# Editing an antibody against a PilZ domain protein

The starting design was an antibody Fv, modelled against a PilZ domain-containing protein from Methylobacteriaceae.

Target sequence: MSSHAGFPIDTPPTPGEVGLIAVDEHTSIGCWVHDISAQDVEIVVPDASLVPDVFMLTSSAKESIKVCRTLWRTDEMIGARQL

Starting design: VH: QVQLPESGPRLVKPSETLSLTCSVSGESISNRTLIWTWIRQHPGKGLEWIGNIIYNGQTIYSPSLKTRLTISIDTSKNQFYLRLNSATAADTAVYYCARARAIFLRGYLYPRGMDVWGQGTTVTVSS VL: DIVMTQSPLSLPVTPGEPASISCRSSQSLEDEIYERLRDWYLQKPGQSPQLLIYLLSERASGVPDRFSGSGSGTYFTLKISRVEAEDVGVYYCMQEAYVPFTFGQGTKVEIK

In silico complex, binder last:
């Protein structure tokens, strides 16, 4: 097994504001949102596989709805770009 | 906007300790999604990674430098540091600090691109 | 250590023409997600490096869409669809999957 470059940490980082991802009209997923730039966000969720490639995101701090397209994902993180 | 100026002595004598400071502004060094990095560039040559540190003081070092190298962080000053003991002429380089974004995967935090760099500071190791 | 080998090392270009730089790792990066831990940087004359591409193919914020990255296995490629005069400098590939993180030796792009 090759040595990889990761730092072991106990839990996913939760760096930003609380947010909600609208999955359908009855279901939202709670998340943590960190703005990377004017267009890019990084999101921490319990299960990223439940989030569609294009989704609506709201953040408590901004009180606005963003439509985002997924750029990359892991099990618990999504990198996304605002459309 | 995020800035990462490097500072420290420009001239270091052989066998002495090379010490540099990266002062972070526009971003908290305690941000758990970020990885803080030292890179150097020898005269007329390419880039060499030195090591990484995160908010809680954990480090990953280049194996070739590990026995001489200490990277540390002071969250109250929003700074991180490079110390390289027993300097030789081979340590003459431009030193950069950088911020890496990270991904979390399977209990590990991995760097994924250094998207902010300092302006670089030249350190010469000479008698 | 994983050696990153760039080709070509010198690339004279005419503005408006496409350019391509390749990078080869000395060994496979094993895992699907670790394989994506590869970057491209540009160091313009007299400046610090700047990130162009991360995760193999994702453009960093503010990078024009004439830059694209792709690859698989031990090879990955940076393409510039139409070179502009501001694109001159030294391009570096990098892997950050395995310690030590390693850069390619650089490709100098200049106007001919």
């Amino acid at each position: 097994m090759s040595s990889h470059a990761g730092f072991p940490i106990d839990t996913p980082p939760t760096p930003g504001e609380v947010g909600l991802i609208a999955v359908d009209e009855h279901t939202s997923i709670g998340c943590w949102v960190h703005d990377i730039s004017a267009q890019d966000v990084e999101i921490v969720v319990p299960d990223a596989s439940l989030v569609p490639d294009v989704f609506m995101l709201t953040s408590s701090a901004k009180e606005s709805i963003k439509v985002c397209r997924t750029l990359w994902r892991t099990d618990e993180m999504i990198g996304a770009r605002q459309l | 906007q995020v800035q990462l100026p490097e500072s420290g002595p420009r001239l270091v004598k052989p066998s002495e300790t090379l010490s540099l400071t990266c002062s972070v502004s526009g971003e908290s060094i305690s941000n758990r999604t970020l990885i803080w990095t030292w890179i150097r560039q020898h005269p007329g040559k390419g880039l060499e990674w030195i090591g990484n540190i995160i908010y809680n003081g954990q480090t990953i070092y280049s194996p070739s430098l590990k026995t001489r190298l200490t990277i540390s962080i002071d969250t109250s000053k929003n700074q991180f540091y490079l110390r390289l003991n027993s300097a030789t002429a081979a340590d003459t380089a431009v030193y950069y600090c950088a911020r890496a974004r990270a991904i979390f995967l399977r209990g590990y935090l991995y760097p994924r691109g250094m998207d902010v760099w300092g302006q670089g500071t030249t350190v010469t190791v000479s008698s | 250590d994983i050696v990153m080998t760039q080709s070509p090392l010198s690339l004279p270009v005419t503005p408006g023409e496409p350019a391509s730089i390749s990078c080869r790792s000395s060994q496979s990066l094993e895992d699907e997600i670790y394989e994506r831990l590869r970057d491209w940087y540009l160091q313009k004359p007299g400046q610090s490096p700047q990130l162009l591409i991360y995760l193999l193919s994702e453009r960093a914020s503010g990078v024009p869409d004439r830059f694209s990255g792709s690859g698989s296995g031990t090879y990955f490629t940076l393409k510039i669809s139409r070179v502009e005069a501001e694109d001159v400098g030294v391009y570096y590939c990098m892997q950050e999957a395995y310690v030590p993180f390693t850069f390619g030796q650089g490709t100098k792009v200049e106007i001919k």

Numbering runs sequentially along each chain. Binder residues are tagged HC (heavy chain) or LC (light chain), and untagged residues belong to the target.

CDR-H3 lay along the target's N-terminal loop, with HC G107 and HC L109 making backbone hydrogen bonds to I9 and F7. CDR-H2 gathered around F7, while LC Y54 and LC L55 rested against W72 on a target strand. HC R112 formed a salt bridge with E42.

All structures and binding effects here are a prediction model's estimates, and none was measured.

## Step 1: HC L105T

HC L105, in CDR-H3, only grazed target T74. According to the model, HC L105T likely enhanced binding, and it became the current lead. The threonine hydrogen-bonded to E76. A small polar side chain probably suited this acidic target loop better than a poorly packed leucine.

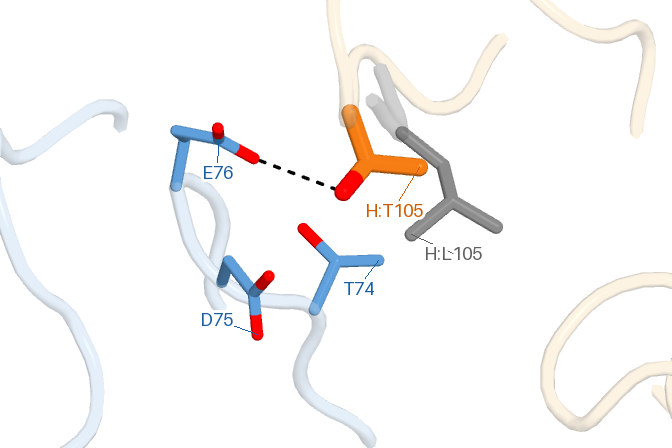
HC L105T beside target T74, D75 and E76, with the old side chain gray, the new one orange and the target's residues blue. These views use one predicted model apiece and draw its polar contacts as dashes; a bond that most other predictions lack is treated as absent in the text.

## Step 2: HC I60K + HC F104L

In CDR-H2, HC I60 packed against target A5 and F7. In CDR-H3, HC F104 contacted I9, T11, P12, P13, E76 and M77. As I read the prediction, the pair was a non-event for binding, and it was set aside. The lysine hydrogen-bonded to the backbone of H4 and G6, while the leucine lost T11 and P12. A gain and a loss may have cancelled.

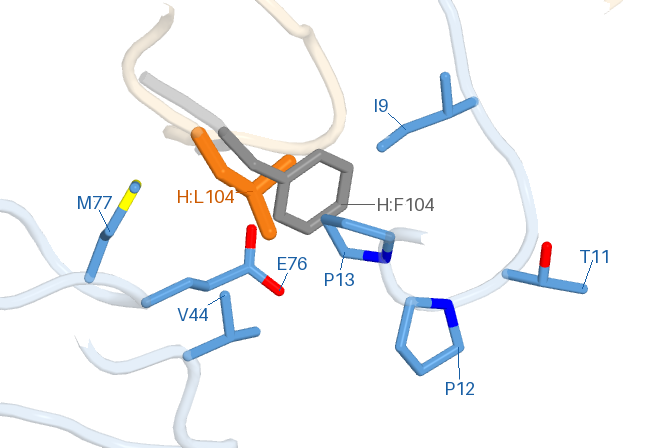
HC F104L among target I9, T11, P12, P13, E76 and M77.

## Step 3: HC F104H + HC G107L

HC F104 sat between the target's N-terminal and acidic loops, and HC G107 bonded backbone to backbone with I9. In predicted binding, this variant was severely impaired, and it was dropped. The model could not place it reliably, so its contacts were unknown. Histidine may have been too polar here, or leucine may have crowded a turn that needed glycine.

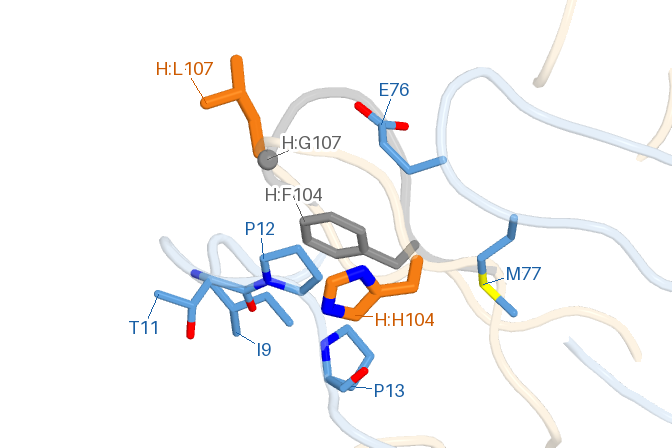
HC F104H + HC G107L laid onto the earlier design's pose, with target I9, P13, E76 and M77.

## Step 4: LC F101I

LC F101, in CDR-L3, rested on target A5. Under LC F101I, computed binding was essentially unaffected, and the lead stood. Isoleucine kept the contact, suggesting that alanine's methyl group needed no aromatic partner. The bond from HC T105 to E76 vanished at no evident cost, so it may not fully explain step 1.

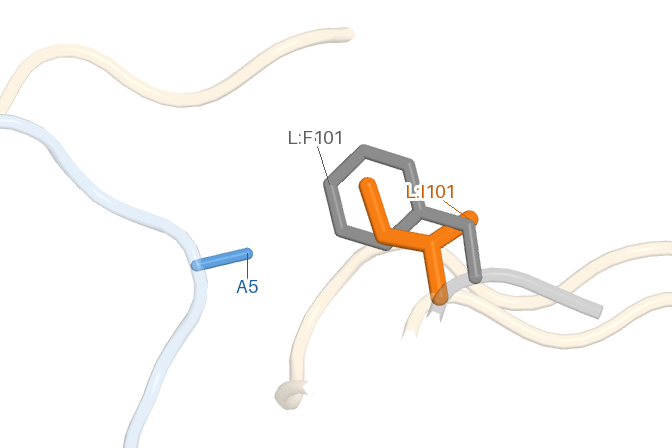
LC F101I next to target A5.

## Step 5: HC N56S + HC Y108F

HC N56, in CDR-H2, had no stable target contact, whereas HC Y108, in CDR-H3, lay against H4, G6, F7 and P8. The pair's predicted affinity roughly equalled that of the current lead, which stayed. Serine remained unengaged and phenylalanine kept all of the tyrosine's partners, so the hydroxyl seemed dispensable.

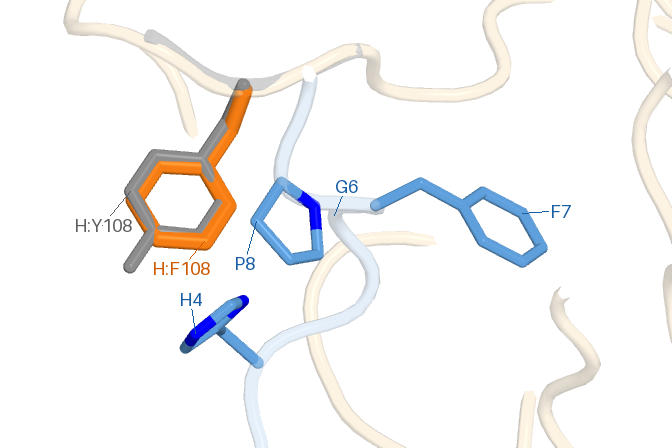
HC Y108F against target H4, G6, F7 and P8.

## Step 6: HC Q58G + HC T105L

HC Q58, in CDR-H2, packed against target F7 and hydrogen-bonded to the P8 backbone, while HC T105 bonded to E76. Carrying both edits, the binder was expected to attach less firmly, and they were discarded. Glycine only brushed F7, and leucine found no lasting partner. Undoing step 1 probably contributed, leaving the glutamine's share uncertain.

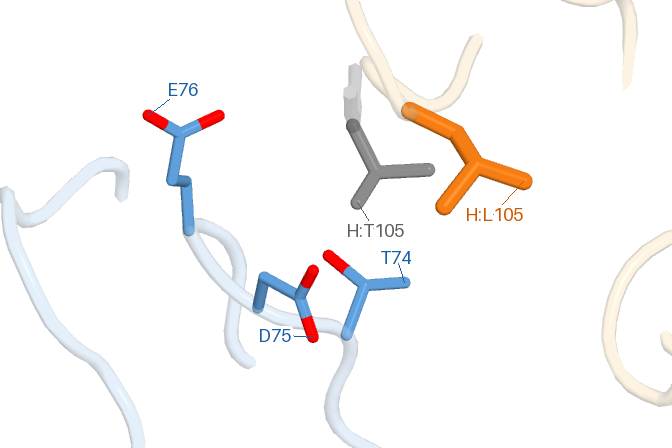
HC T105L near target T74, D75 and E76.

## Step 7: HC T33W + LC E58V

HC T33, in CDR-H1, touched target P13 and P15, and LC E58, in CDR-L2, touched L71 and W72. The model indicated that the pair likely strengthened binding, and it became the current lead. Tryptophan kept both prolines and also reached V44 and M77, while valine rested on L71. Covering more nonpolar surface and removing a charge beside it were both plausible contributions.

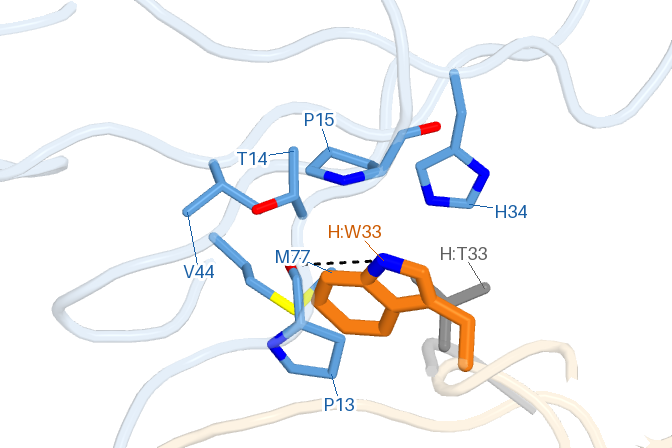
HC T33W among target P13, P15, V44 and M77.

## Step 8: LC Y34M

LC Y34, in CDR-L1, leaned on target H4. I read LC Y34M as neutral for predicted binding, and it was not kept. Methionine scarcely reached H4, which suggested that the original ring contact contributed little.

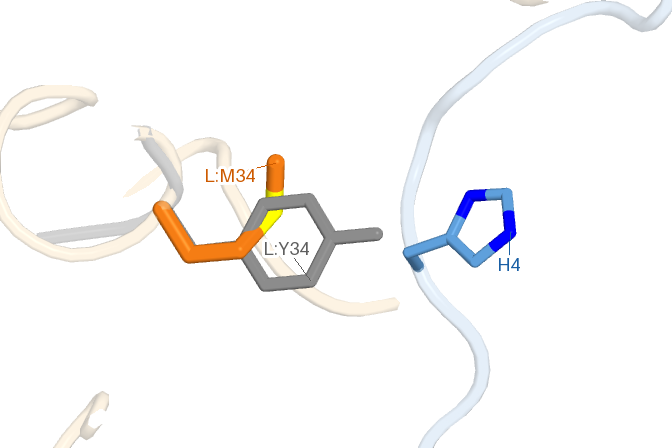
LC Y34M beside target H4.

## Step 9: HC W33F + LC R36M

HC W33 covered target P13, P15, V44 and M77, while LC R36, in CDR-L1, skimmed W72 and R73. As for binding, the variant was predicted to be about unchanged, so the lead stood. Phenylalanine traded P15 for H34 and kept the rest, and methionine made no consistent contact. A smaller aromatic ring apparently sufficed on this patch.

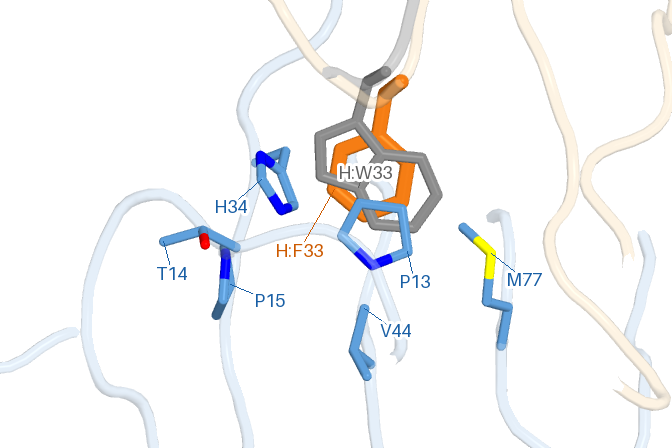
HC W33F with target P13, P15, H34, V44 and M77.

## Step 10: LC Y34F + LC L55D

LC Y34 contacted target H4, and LC L55, in CDR-L2, packed against W72. Under these edits, modelled binding was far worse, and they were dropped. Both contacts persisted, but a carboxylate now lay against the tryptophan ring. Since LC position 34 had tolerated methionine, the cost of stripping water from aspartate was the likelier cause.

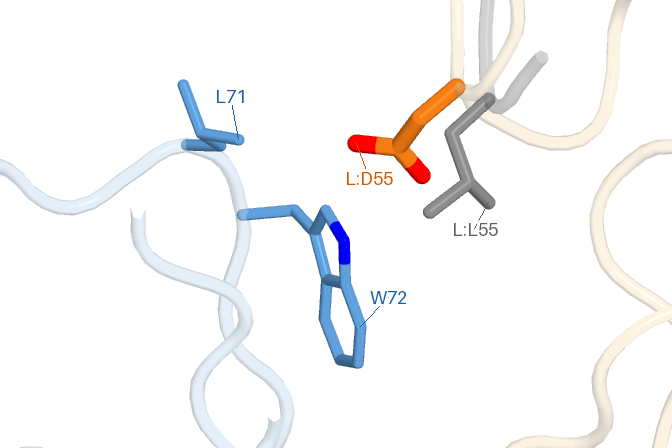
LC L55D beside target L71 and W72.

## Step 11: HC I60K + LC R38L

HC I60 lay against target A5 and F7, while LC R38, in CDR-L1, had no regular target partner. The affinity computed for this pair exceeded that of the current lead, which it replaced. Lysine again bonded to the H4 and G6 backbone while keeping F7, and HC R106 gained a salt bridge to D75. Lysine's amine plausibly suited the loop's carbonyls, though the leucine, still out of contact, may have helped indirectly.

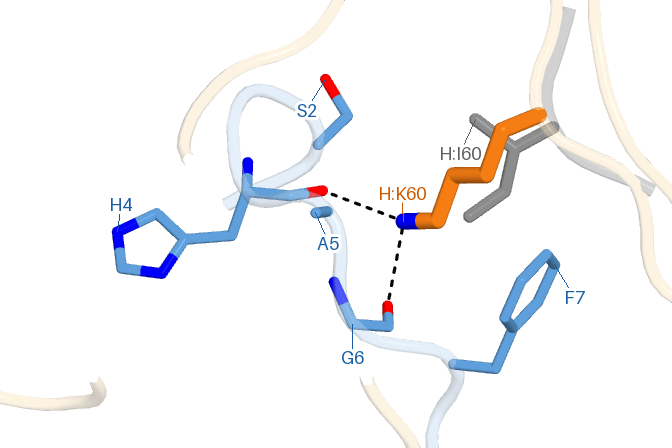
HC I60K near target H4, A5, G6 and F7.

## Step 12: HC R106Y

HC R106, in CDR-H3, formed that salt bridge with target D75, and its backbone bonded to E76. With HC R106Y, the binder was predicted to hold less firmly, so arginine stayed. Tyrosine packed against D75 and bonded to it through the backbone, but offered no countercharge. This single edit suggested that the acidic loop preferred a positive partner.

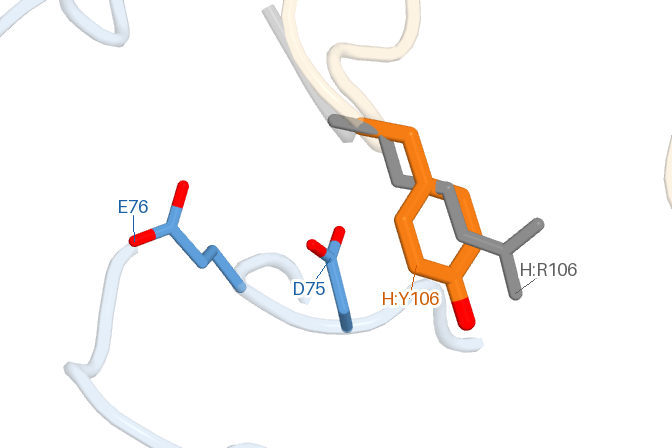
HC R106Y facing target D75 and E76.

## Step 13: HC I54V + LC L55R

HC I54, in CDR-H2, packed against target F7, as LC L55 did against W72. By the model's account, the pair likely weakened binding greatly, and it was discarded. Both new residues kept those partners. Together with step 10, this suggested that charge of either sign was unwelcome at LC position 55, although the shorter valine may also have loosened packing.

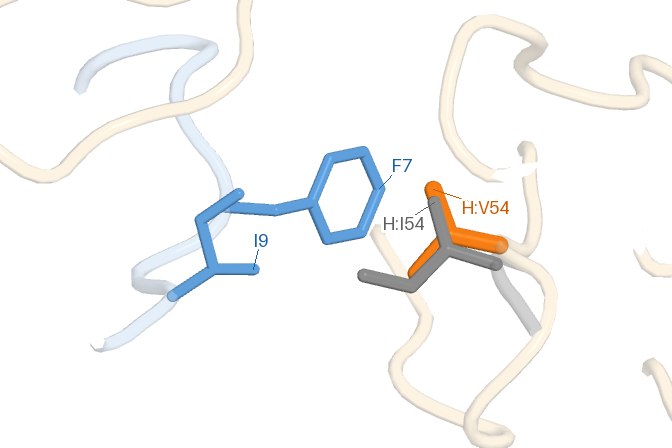
HC I54V beside target F7 and I9.

## Step 14: HC T59V + LC Y54F

HC T59, in CDR-H2, grazed target F7, and the framework residue LC Y54 grazed W72. To my eye, the prediction showed a loss for binding, and the lead stood. Valine still only grazed F7, while phenylalanine packed against W72. Elsewhere, HC Y108 lost F7 and HC P111 lost A5. Each edit removed a hydroxyl, but the contacts gave no clear explanation.

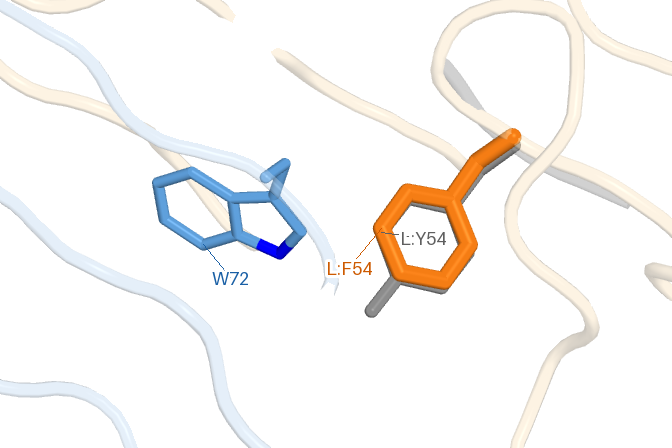
LC Y54F next to target W72.

## Step 15: HC F104L + LC E96H

HC F104 now nestled against target I9, T11, P12 and P13, while LC E96, in CDR-L3, brushed A5. In terms of modelled binding, the variant was heavily impaired, and it was dropped. Leucine lost that packing and showed only a backbone bond to T74, and histidine remained marginal. Because HC F104L had been tolerated in step 2, either its changed surroundings or the histidine probably mattered.

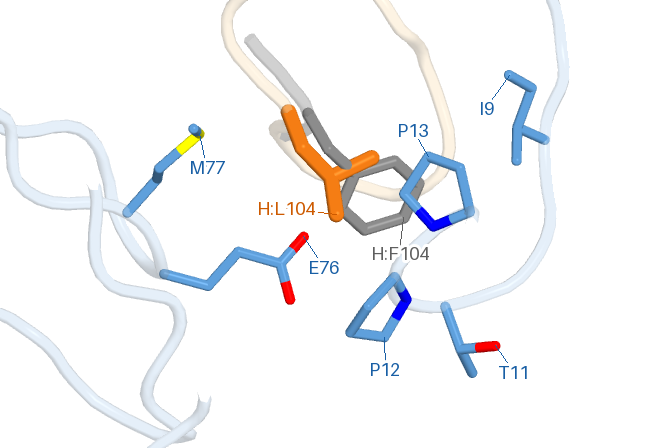
HC F104L with target I9, T11, P12 and P13.

## Step 16: HC R32G + LC Y98E

HC R32, in CDR-H1, lay against target P13 and T14, and LC Y98, in CDR-L3, skimmed S3 and H4. Under this pair, predicted binding was better, and it became the current lead. Glycine hardly touched P13, while glutamate packed against S3. Elsewhere, HC I103 gained M77, HC Y110 gained H4, and LC Y54 hydrogen-bonded to W72. Shedding bulk may have let the interface settle, though neither edit was tested alone.

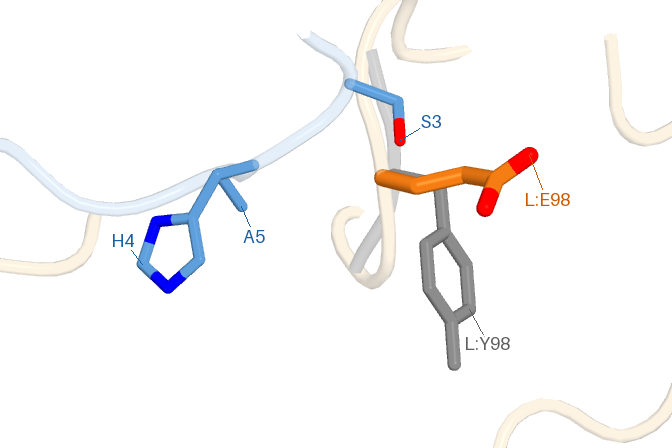
LC Y98E near target S3, H4 and A5.

## Step 17: HC G32Y + HC R106N

HC G32 made glancing contact with target P13, and HC R106 paired with D75. The expected affinity of this variant trailed that of the current lead by a wide margin, and it was discarded. Tyrosine packed against P12 and P13, but asparagine lost the salt bridge, echoing step 12. HC L109 also lost P13 and HC I103 lost M77, so the added ring may have displaced more useful contacts.

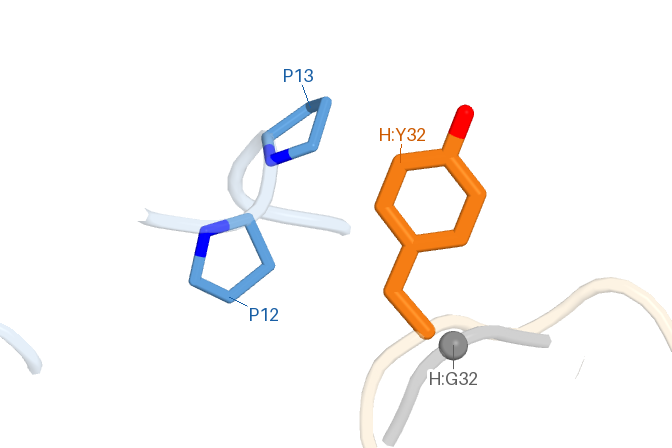
HC G32Y against target P12 and P13.

## Step 18: HC G32S + HC Y110V

HC G32 lightly touched target P13, while HC Y110, in CDR-H3, covered H4, A5 and G6. Carrying these edits, the binder was modelled as attaching less firmly, and they were not kept. Serine packed against P13 and hydrogen-bonded to T14, but valine barely reached A5 and G6. Losing the ring probably hurt. HC L109 and HC I103 also lost the same contacts as in step 17, so serine may have shared the cost.

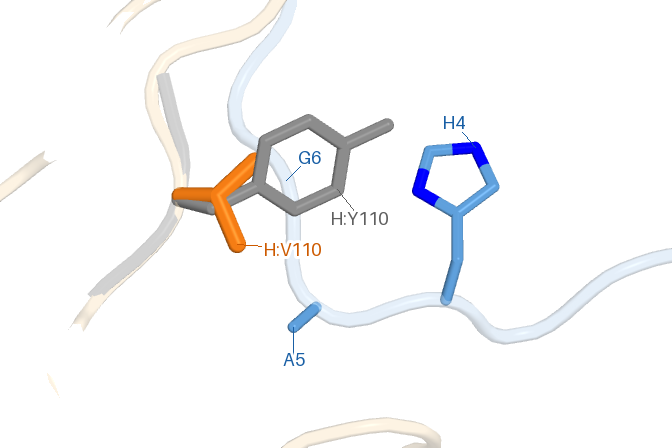
HC Y110V beside target H4, A5 and G6.

## The final design

The best design came from step 16 and carried HC R32G + HC T33W + HC I60K + HC L105T + LC R38L + LC E58V + LC Y98E. Its predicted binding was far better than the starting design's, and its interface was modelled with confidence.

Final design: VH: QVQLPESGPRLVKPSETLSLTCSVSGESISNGWLIWTWIRQHPGKGLEWIGNIIYNGQTKYSPSLKTRLTISIDTSKNQFYLRLNSATAADTAVYYCARARAIFTRGYLYPRGMDVWGQGTTVTVSS VL: DIVMTQSPLSLPVTPGEPASISCRSSQSLEDEIYERLLDWYLQKPGQSPQLLIYLLSVRASGVPDRFSGSGSGTYFTLKISRVEAEDVGVYYCMQEAEVPFTFGQGTKVEIK

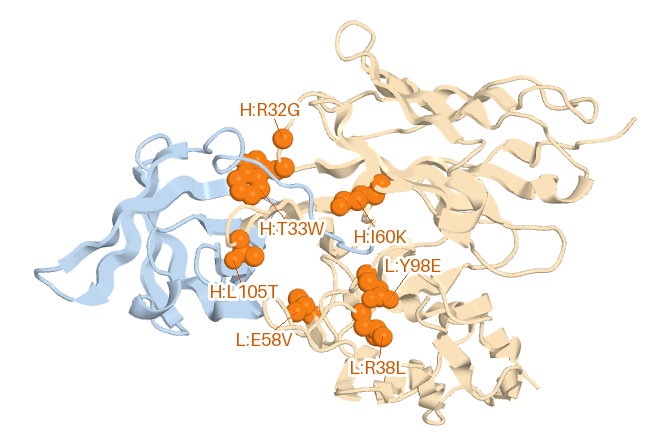
The whole final complex, with the target pale blue, the binder pale orange and the side chains that differ from the start as orange spheres.

## What this target wants from a binder

Along the target's N-terminal loop, the predictions favored backbone pairing through HC G107 and HC L109, flanked by aromatic rings at HC 104, 108 and 110. HC I35, HC N52, HC I54 and HC Q58 enclosed F7, and lysine at HC 60 reached the nearby backbone. The patch formed by P13, V44 and M77 suited tryptophan or phenylalanine at HC 33, with glycine beside it at HC 32.

At the acidic D75 and E76, the predictions favored threonine at HC 105 and arginine at HC 106, the two preferences supported by single edits. HC R112, never varied, paired with E42. Around L71 and W72, they favored leucine at LC 55, valine at LC 58 and tyrosine at LC 54. LC 34 and LC 101 tolerated other nonpolar side chains.

The predictions argued against removing the positive charge at HC 106. With less certainty, because those edits came in pairs, they also argued against charge at LC 55, bulk at HC 32 or 107, and replacing the ring at HC 104 or 110.